User: The target is a response regulator transcription factor from Mycobacterium sherrisii, possibly a single domain of it.

Target sequence: MGATVVIIDDDERFRALIRNLLNRRGFSVVAATADGTSGVAAVDRYHPDCALIDVHLPDADGYELAARLRHRHPELAVLVVSTDTDAADVPGVRFVAKDRIADADLGALFTDR

Starting binder: SPPTLEEKKEVLRELGVDPKKVSLLILSGVTYEEARKVIRNLTEEQRQEVKEAIENGALVMIYFDKSEEVYVVDLGDKSIELGKDLIN

Modelled complex:
């Protein structure tokens, strides 16, 4: 099954944890980027099945980035993650708190688009 | 139920880590009692590895992997697995 994922999160430590988690769950991380600009480039280059996007990026709001990527890539599943519990309700974009990511059903979250 | 902030700090104390570093510990989908049992079942070498990782600023996550039926302590660059039967 190896669904492909691009990670967009400026915290190198979290990128490491989530890469490991996704690999254990059978996902293939094709790029892990630290900002919105490099994230968009990676999605354009690799055409992943899914993107996992931090709400707070140094150069972008993660929900705005998610909306842009959904527009450019209508088949892309987008999951927004944050330490913040006040998630915005954005159509077509799923949310999970970083401290709940390991017990989330990532397969369902990525395929519910 | 999710561990409280004070319970997460107590897990750090049990590891011998300054509880002010609680932001570097993620307990995801495990209870406080499960986390304590995981910590208590680490070997001394493993416990030292976890302690040093947090002290060096690594983000550490403890969770249960349902598919492999193991508790995972993920340090970023490596992980420690404990079979659920070892946690009593």
């Amino acid at each position: 099954m190896g669904a492909t994922v691009v990670i967009i999160d400026d915290d190198e430590r979290f990128r490491a944890l989530i890469r490991n988690l996704l690999n254990r769950r059978g996902f293939s991380v094709v790029a892990a980027t630290a900002d919105g600009t490099s994230g968009v480039a990676a999605v354009d280059r690799y055409h992943p099945d899914c993107a996992l996007i931090d709400v707070h990026l140094p150069d972008a709001d993660g929900y705005e980035l998610a909306a842009r990527l959904r527009h450019r890539h209508p088949e892309l599943a987008v999951l927004v993650v944050s330490t913040d519990t006040d998630a915005a309700d954005v159509p077509g974009v799923r949310f999970v708190a970083k401290d709940r990511i390991a017990d989330a059903d990532l397969g369902a979250l990525f395929t519910d688009r | 139920s999710p561990p409280t902030l004070e319970e997460k700090k107590e897990v750090l104390r049990e590891l011998g880590v300054d509880p002010k570093k609680v932001s570097l510990l993620i307990l995801s989908g495990v209870t406080y009692e499960e986390a304590r049992k995981v910590i208590r079942n680490l070997t001394e070498e493993q416990r030292q590895e976890v302690k040093e990782a947090i002290e060096n600023g690594a983000l550490v996550m403890i969770y249960f992997d349902k598919s492999e039926e193991v508790y995972v302590v993920d340090l970023g660059d490596k992980s420690i697995e404990l079979g659920k039967d070892l946690i009593n």

Reply: All structures and changes in binding described here are computed predictions, not measurements.

User: Do the binder substitutions E68R, D74E and E81D do anything to binding at all?

Reply: Yes, they are predicted to weaken it greatly, leaving no reliable pose. In the starting binder, loop residue E68 and fourth-strand E81 form salt bridges with target R24, while third-strand D74 rests against target L17 and N20 and hydrogen-bonds to N20. Reversing one charge and resizing the other acids plausibly upsets this arrangement. The starting design remains the reference.

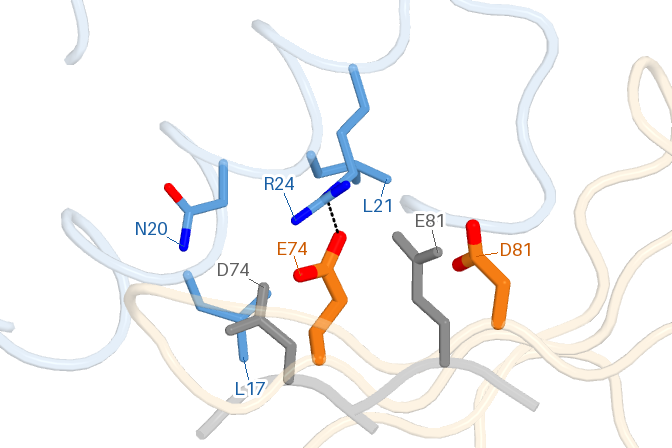
D74E and E81D near target L17, N20, L21 and R24, with old side chains gray, new ones orange and target residues blue. In every panel, a dashed line is a polar contact in that particular model; the text goes by what most predictions agree on, which may be fewer bonds.

User: Do L24A, L27I and D65W make the binder stick better?

Reply: No, predicted binding gets worse. On the second strand, tryptophan at 65 trades a salt bridge with target R24 for packing. Binder E68 also loses its bridge to R24, and I26 its packing on target D99, although binder S79 gains a hydrogen bond to R24. Positions 24 and 27 hardly reach the target, so the lost charge pairing is the likelier cause.

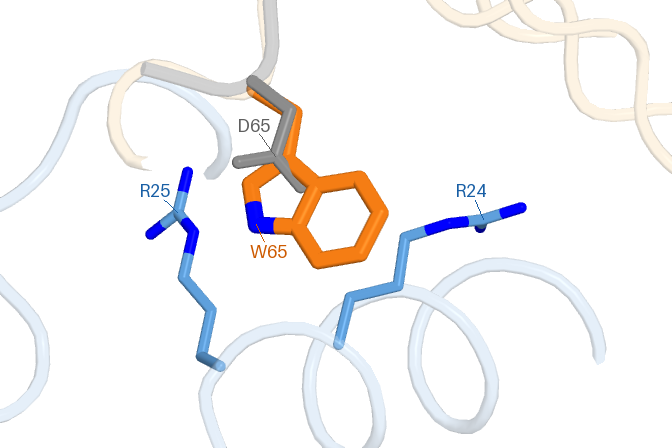
D65W beside target R24 and R25.

User: True or false: P2G, Y63R and E68Q would boost affinity.

Reply: False; predicted affinity falls sharply, and the binder finds no dependable placement. Second-strand Y63 normally lies against target L21 and A102, a nonpolar patch that probably suits arginine poorly. E68Q also removes a charge facing target R24, while P2 only grazes target R100.

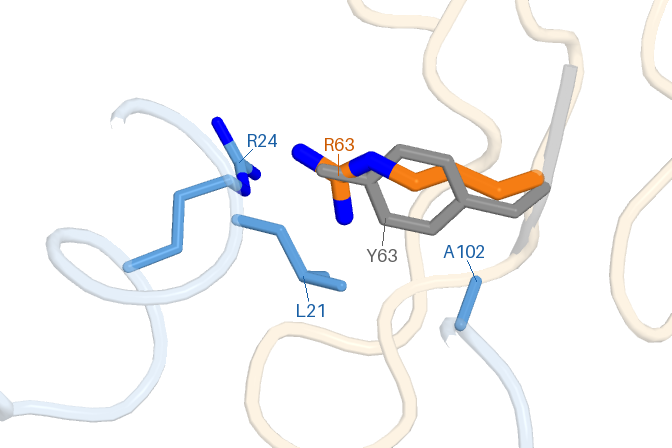
Y63R laid onto the earlier pose, with target L21, R24 and A102.

User: Do I26Y and L59F give the target a stronger partner than the reference?

Reply: No, a much weaker one in the prediction, with no trustworthy pose. First-strand I26 packs against target D99, and loop residue L59 against target R13, F14 and L17. Both replacements are larger and aromatic, but the contacts do not show why this candidate suffers.

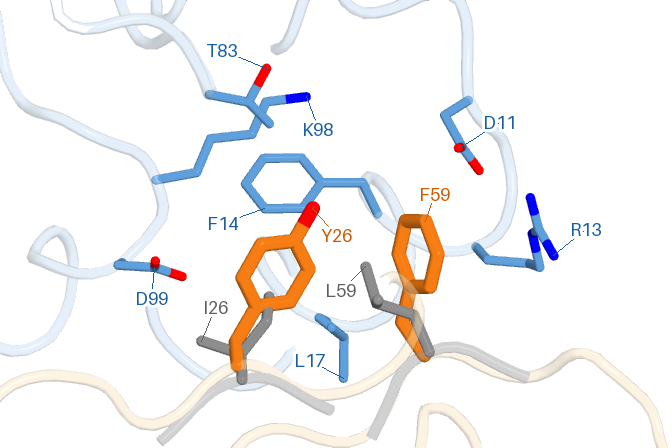
L59F and I26Y with target D11, R13, F14, L17, K98 and D99.

User: Is binding lower or higher after K21D, E68S and D74N?

Reply: Higher, as predicted. N74 keeps the packing on target L17 and N20 and now hydrogen-bonds to the L17 backbone, plausibly because an amide can donate where aspartate cannot. S68 replaces the salt bridge to target R24 with a hydrogen bond. Binder D65 gains a bridge to target R25, and S79 a hydrogen bond to N20. Binder position 21 has no lasting contact. The credit cannot be divided, and all three substitutions enter the reference.

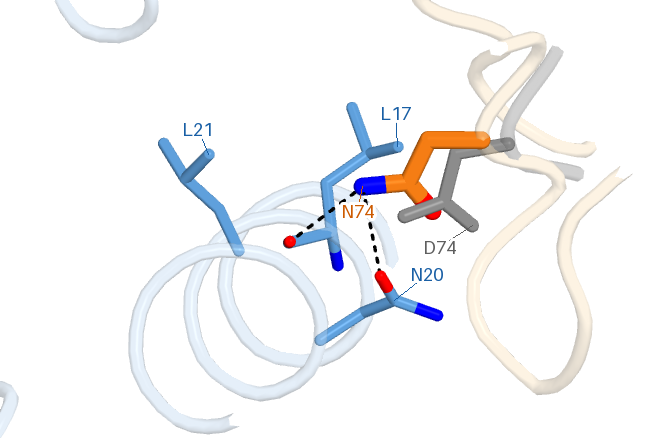
D74N beside target L17, N20 and L21.

User: Do S28D, K78I and E81I affect binding at all?

Reply: Yes, they are expected to weaken it severely, and no convincing complex forms. First-strand S28 hydrogen-bonds to the backbone of target D99 and A102; aspartate would remove its hydroxyl and add negative charge beside D99. Isoleucine at 81 cannot pair with target R24. Binder K78 only skims target N20.

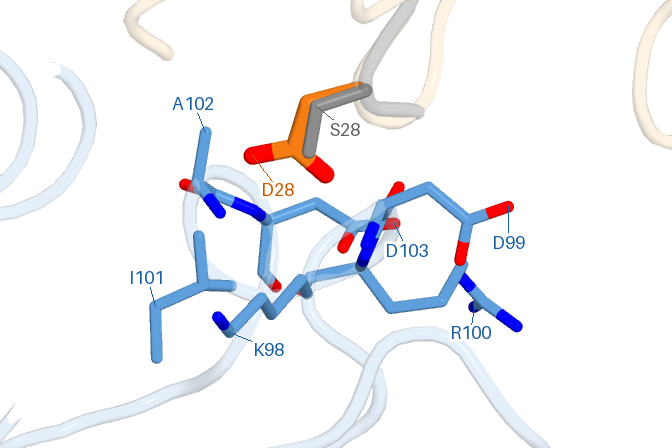
S28D laid onto the earlier pose, with target K98 through D103.

User: Would the binder hold on better with L24I, Y63H and E81R?

Reply: No, modelled binding is far worse, with no reliable pose. Histidine at 63 offers target L21 and A102 a smaller, more polar ring, and arginine at 81 probably repels target R24, its former salt-bridge partner. Binder loop residue L24 has only a glancing contact with target R13.

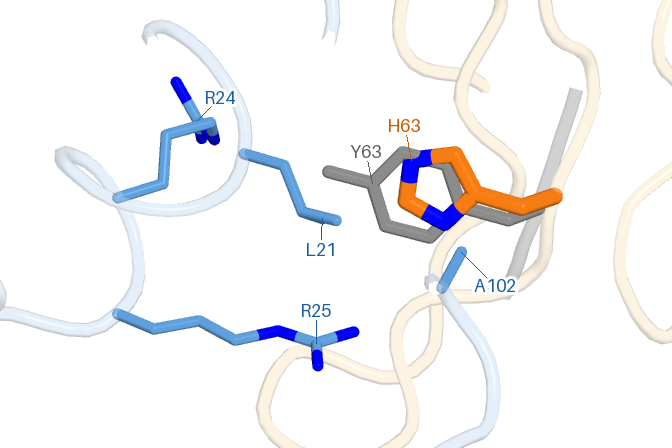
Y63H with target L21, R24, R25 and A102.

User: True or false: S28P and V70H would raise affinity.

Reply: False; computed affinity drops steeply, and the placement becomes uncertain. Proline removes the hydroxyl of S28, which sits against the backbone of target D99 and A102, and may distort the strand. Third-strand V70 scarcely meets target R24, though its substitution could contribute.

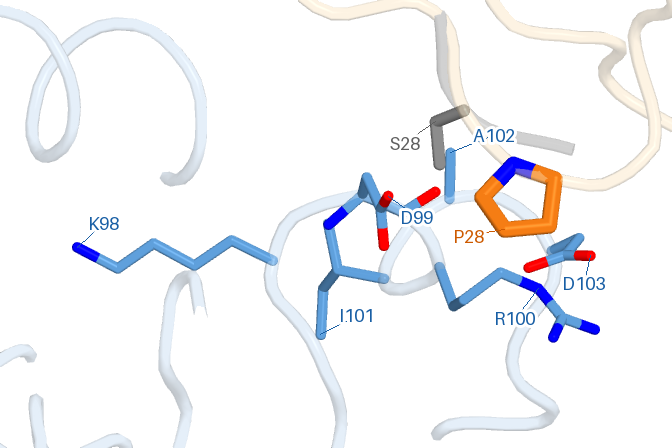
S28P laid onto the earlier pose, with target K98 through D103.

User: Do L24I, Y63H and N74G make a stronger partner?

Reply: No, a far weaker one is predicted. H63 still reaches target A102 but loses L21. Glycine at 74 gives up the hydrogen bond to target L17 and most of the packing there. Binder S68 and S79 lose their hydrogen bonds, while D77 gains one through its backbone to target N20, and I24 makes no lasting contact. Smaller side chains seem to leave the target helix poorly covered.

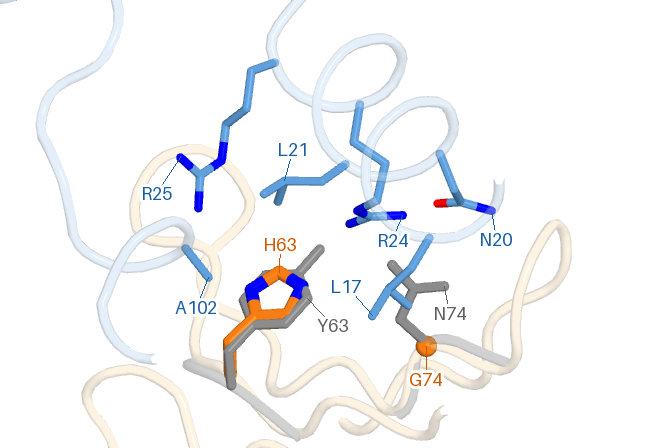
Y63H and N74G with target L17, N20, L21, R24, R25 and A102.

User: Is binding lower or higher with D65Q and N74S?

Reply: Much lower by prediction, with no dependable pose. Binder D65 bridges target R24 and R25, which neutral glutamine cannot do. Serine at 74 may be too short to reproduce asparagine's packing and its hydrogen bond to target L17.

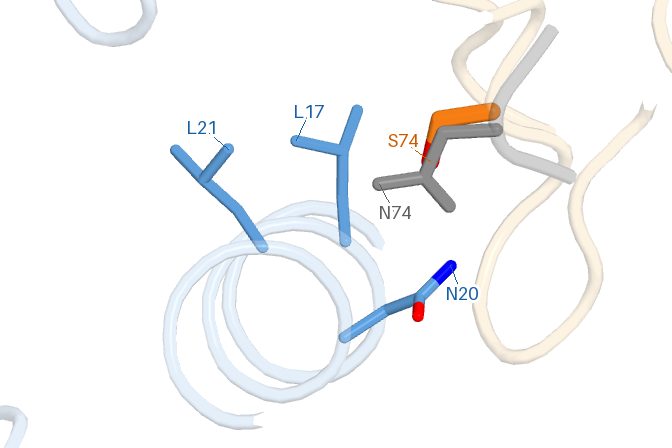
N74S beside target L17, N20 and L21.

User: Do Y63F, S68L and N74D change binding at all?

Reply: Yes, they weaken predicted binding greatly, and no credible pose remains. Each removes a hydrogen-bond donor: the hydroxyl of Y63 near target L21 and A102, the hydroxyl of S68 that meets target R24, and the amide of N74 at target L17. The starting binder docks with D74, so that reversion alone seems an incomplete explanation.

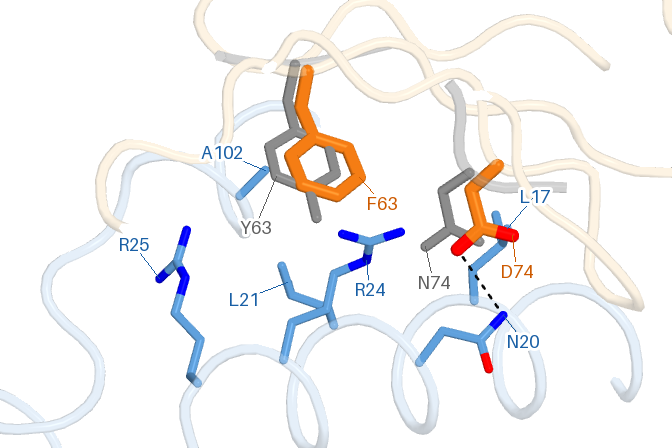
Y63F and N74D with target L17, N20, L21, R24, R25 and A102.

User: Do G29M and E81Q help the binder stick?

Reply: No, they are predicted to make binding worse. Loop residue G29 barely brushes the target, and methionine adds packing on target R100 and D103, but neighbouring S28 loses its hydrogen bond to target A102. Q81 contacts target R24 through packing and a hydrogen bond instead of a salt bridge. The added packing apparently cannot repay these losses.

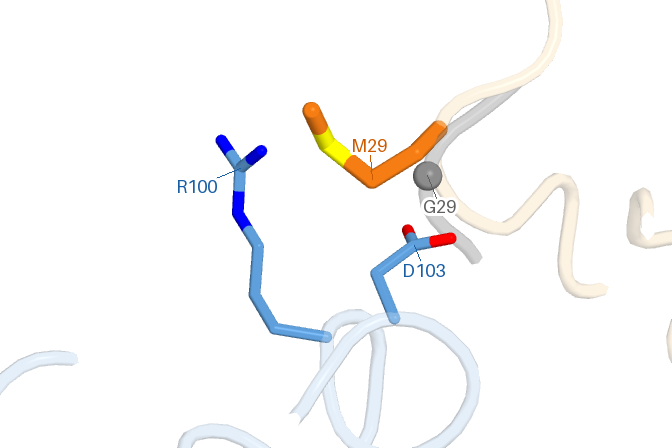
G29M beside target R100 and D103.

User: True or false: L5D, I26Y and L59F would boost affinity.

Reply: True, predicted affinity goes up. Y26 extends its packing from target D99 to L17 and K98, and F59 adds target D11 to R13, F14 and L17. The rings plausibly cover more surface. Yet this same pair does badly in the starting binder, so the benefit appears to depend on K21D, E68S and D74N, or on L5D, which sits in the first helix without lasting target contact. This candidate becomes the reference.

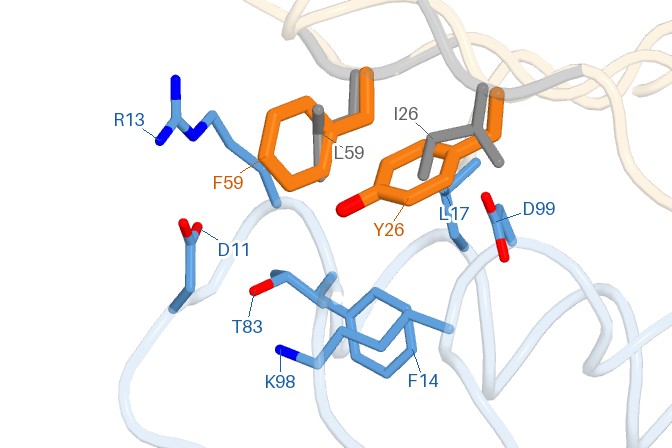
L59F and I26Y with target D11, R13, F14, L17, K98 and D99.

User: Do G29F, Y63R and E81L offer the target a stronger partner?

Reply: No, the modelled partner is far weaker and has no settled pose. Arginine again puts charge against target L21 and A102, leucine removes the salt bridge to target R24, and phenylalanine may crowd the loop near target D99 and D103. Any of these could be responsible.

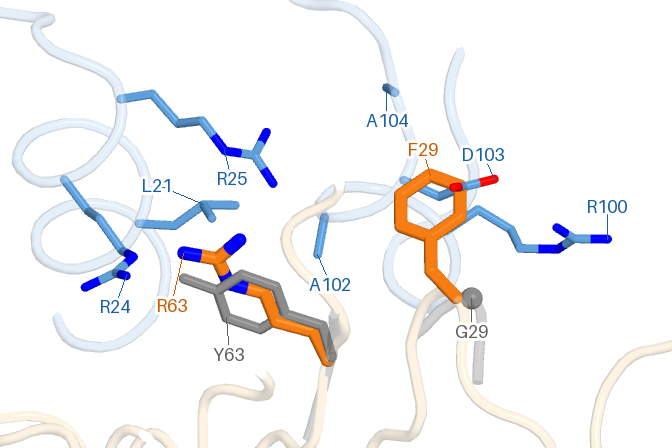
Y63R and G29F laid onto the earlier pose, with target L21, R24, R25, R100, A102 and D103.

User: Is binding lower or higher after D65N, G76M and S79T?

Reply: Far lower in the prediction, without a reliable placement. Position 65 loses the charge that pairs with target R24 and R25. Loop residue G76, through its backbone, and fourth-strand S79 both hydrogen-bond to target N20, and larger side chains may hinder that close approach.

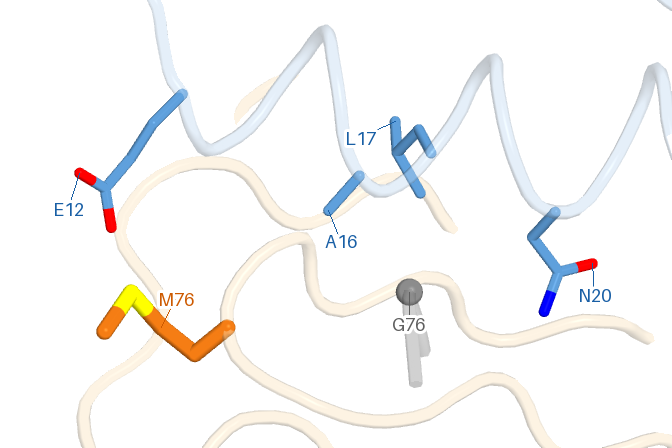
G76M laid onto the earlier pose, with target E12, A16, L17 and N20.

User: Do L27V and D65N do anything to binding?

Reply: Yes, they are predicted to weaken it a great deal. N65 loses the salt bridges to target R24 and R25 and only grazes R25, while binder S68 loses its hydrogen bond to R24. First-strand position 27 hardly touches target D99 either way. Since asparagine is about the size of aspartate, the missing charge is the likeliest cause.

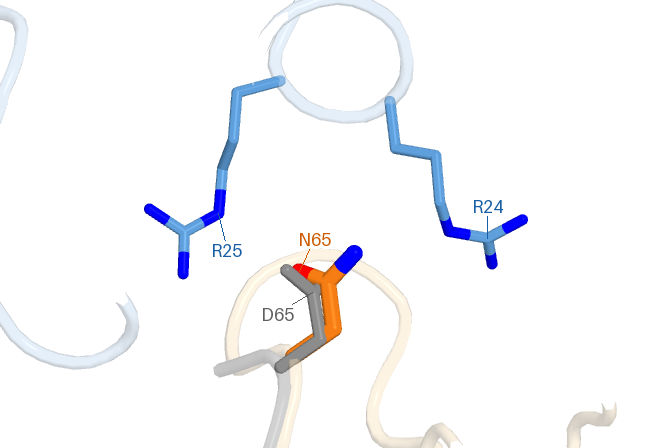
D65N beside target R24 and R25.

User: Do F59V and M61E make the binder stick better?

Reply: No, computed binding is much worse, and the binder shifts. V59 keeps target F14 and L17 but loses D11 and R13. On the second strand, position 61 swaps packing on target L17 for a salt bridge with target R24. Binder S23 and Y26 find new contacts, but S28 loses its hydrogen bonds to target D99 and A102. An extra salt bridge seems poor compensation for leaving the original fit.

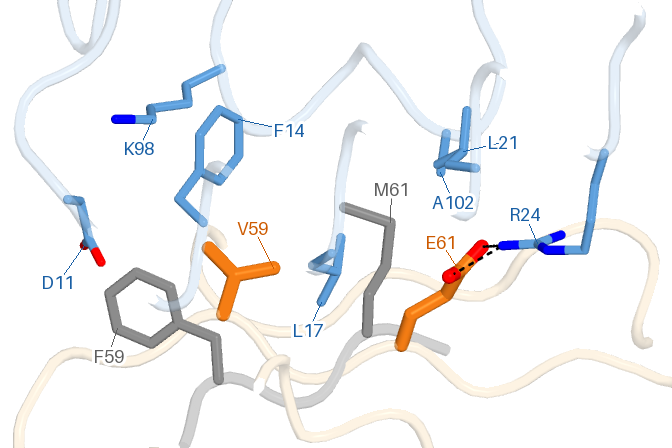
F59V and M61E with target D11, F14, L17, L21, R24, K98 and A102.

User: True or false: L24I and I87N would increase affinity.

Reply: True, predicted affinity rises. Neither new loop residue makes a lasting target contact, and position 24 even loses its light touch on target R13. Binder S28 gains a hydrogen bond to the backbone of target I101, but the contacts do not explain how these substitutions bring that about. Both are carried forward.

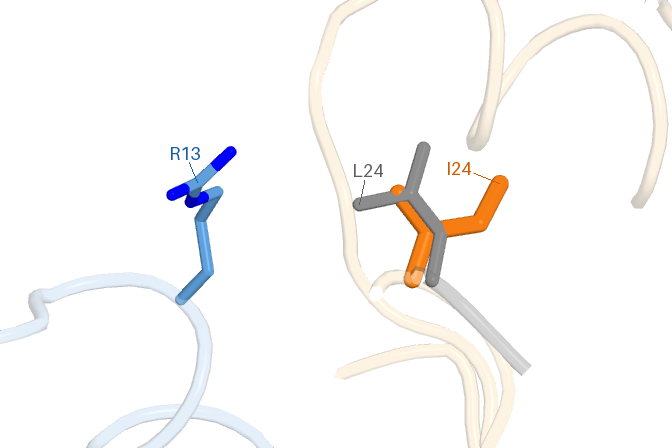
L24I near target R13.

User: Which design is best overall?

Reply: That latest candidate, which is predicted to bind far better than the start, with a confidently modelled interface. It carries L5D, K21D, L24I, I26Y, L59F, E68S, D74N and I87N.

Final binder: SPPTDEEKKEVLRELGVDPKDVSILYLSGVTYEEARKVIRNLTEEQRQEVKEAIENGAFVMIYFDKSSEVYVVNLGDKSIELGKDLNN

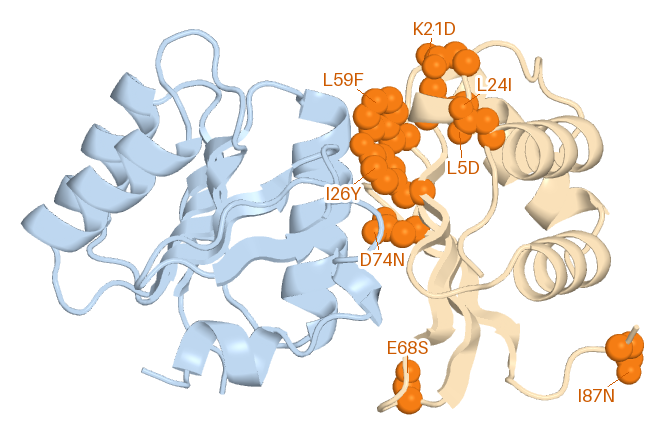
The final complex, with the target pale blue, the binder pale orange and side chains that differ from the start as orange spheres.

User: What does this target want from a binder?

Reply: The predictions favor broad nonpolar coverage around target F14, L17, L21 and A102, supplied by binder Y26, F59, M61 and Y63, although the rings at 26 and 59 help only in a suitable sequence background. They favor acids at binder 65 and 81 facing target R24, with D65 also reaching R25, while a serine hydroxyl suffices at 68.

Small polar groups complete the modelled fit: binder S28 meets the backbone of target D99, I101 and A102, N74 bonds to the backbone of target L17, and G76 and S79 hold target N20. Binder K66 also pairs with target D103.

With the caveat that substitutions always come in groups here, the predictions argue against neutralizing or reversing the acids at 65 and 81, putting charge at 61 or 63, shrinking 59, 63 or 74, replacing S28, and adding bulk at 29 or 76.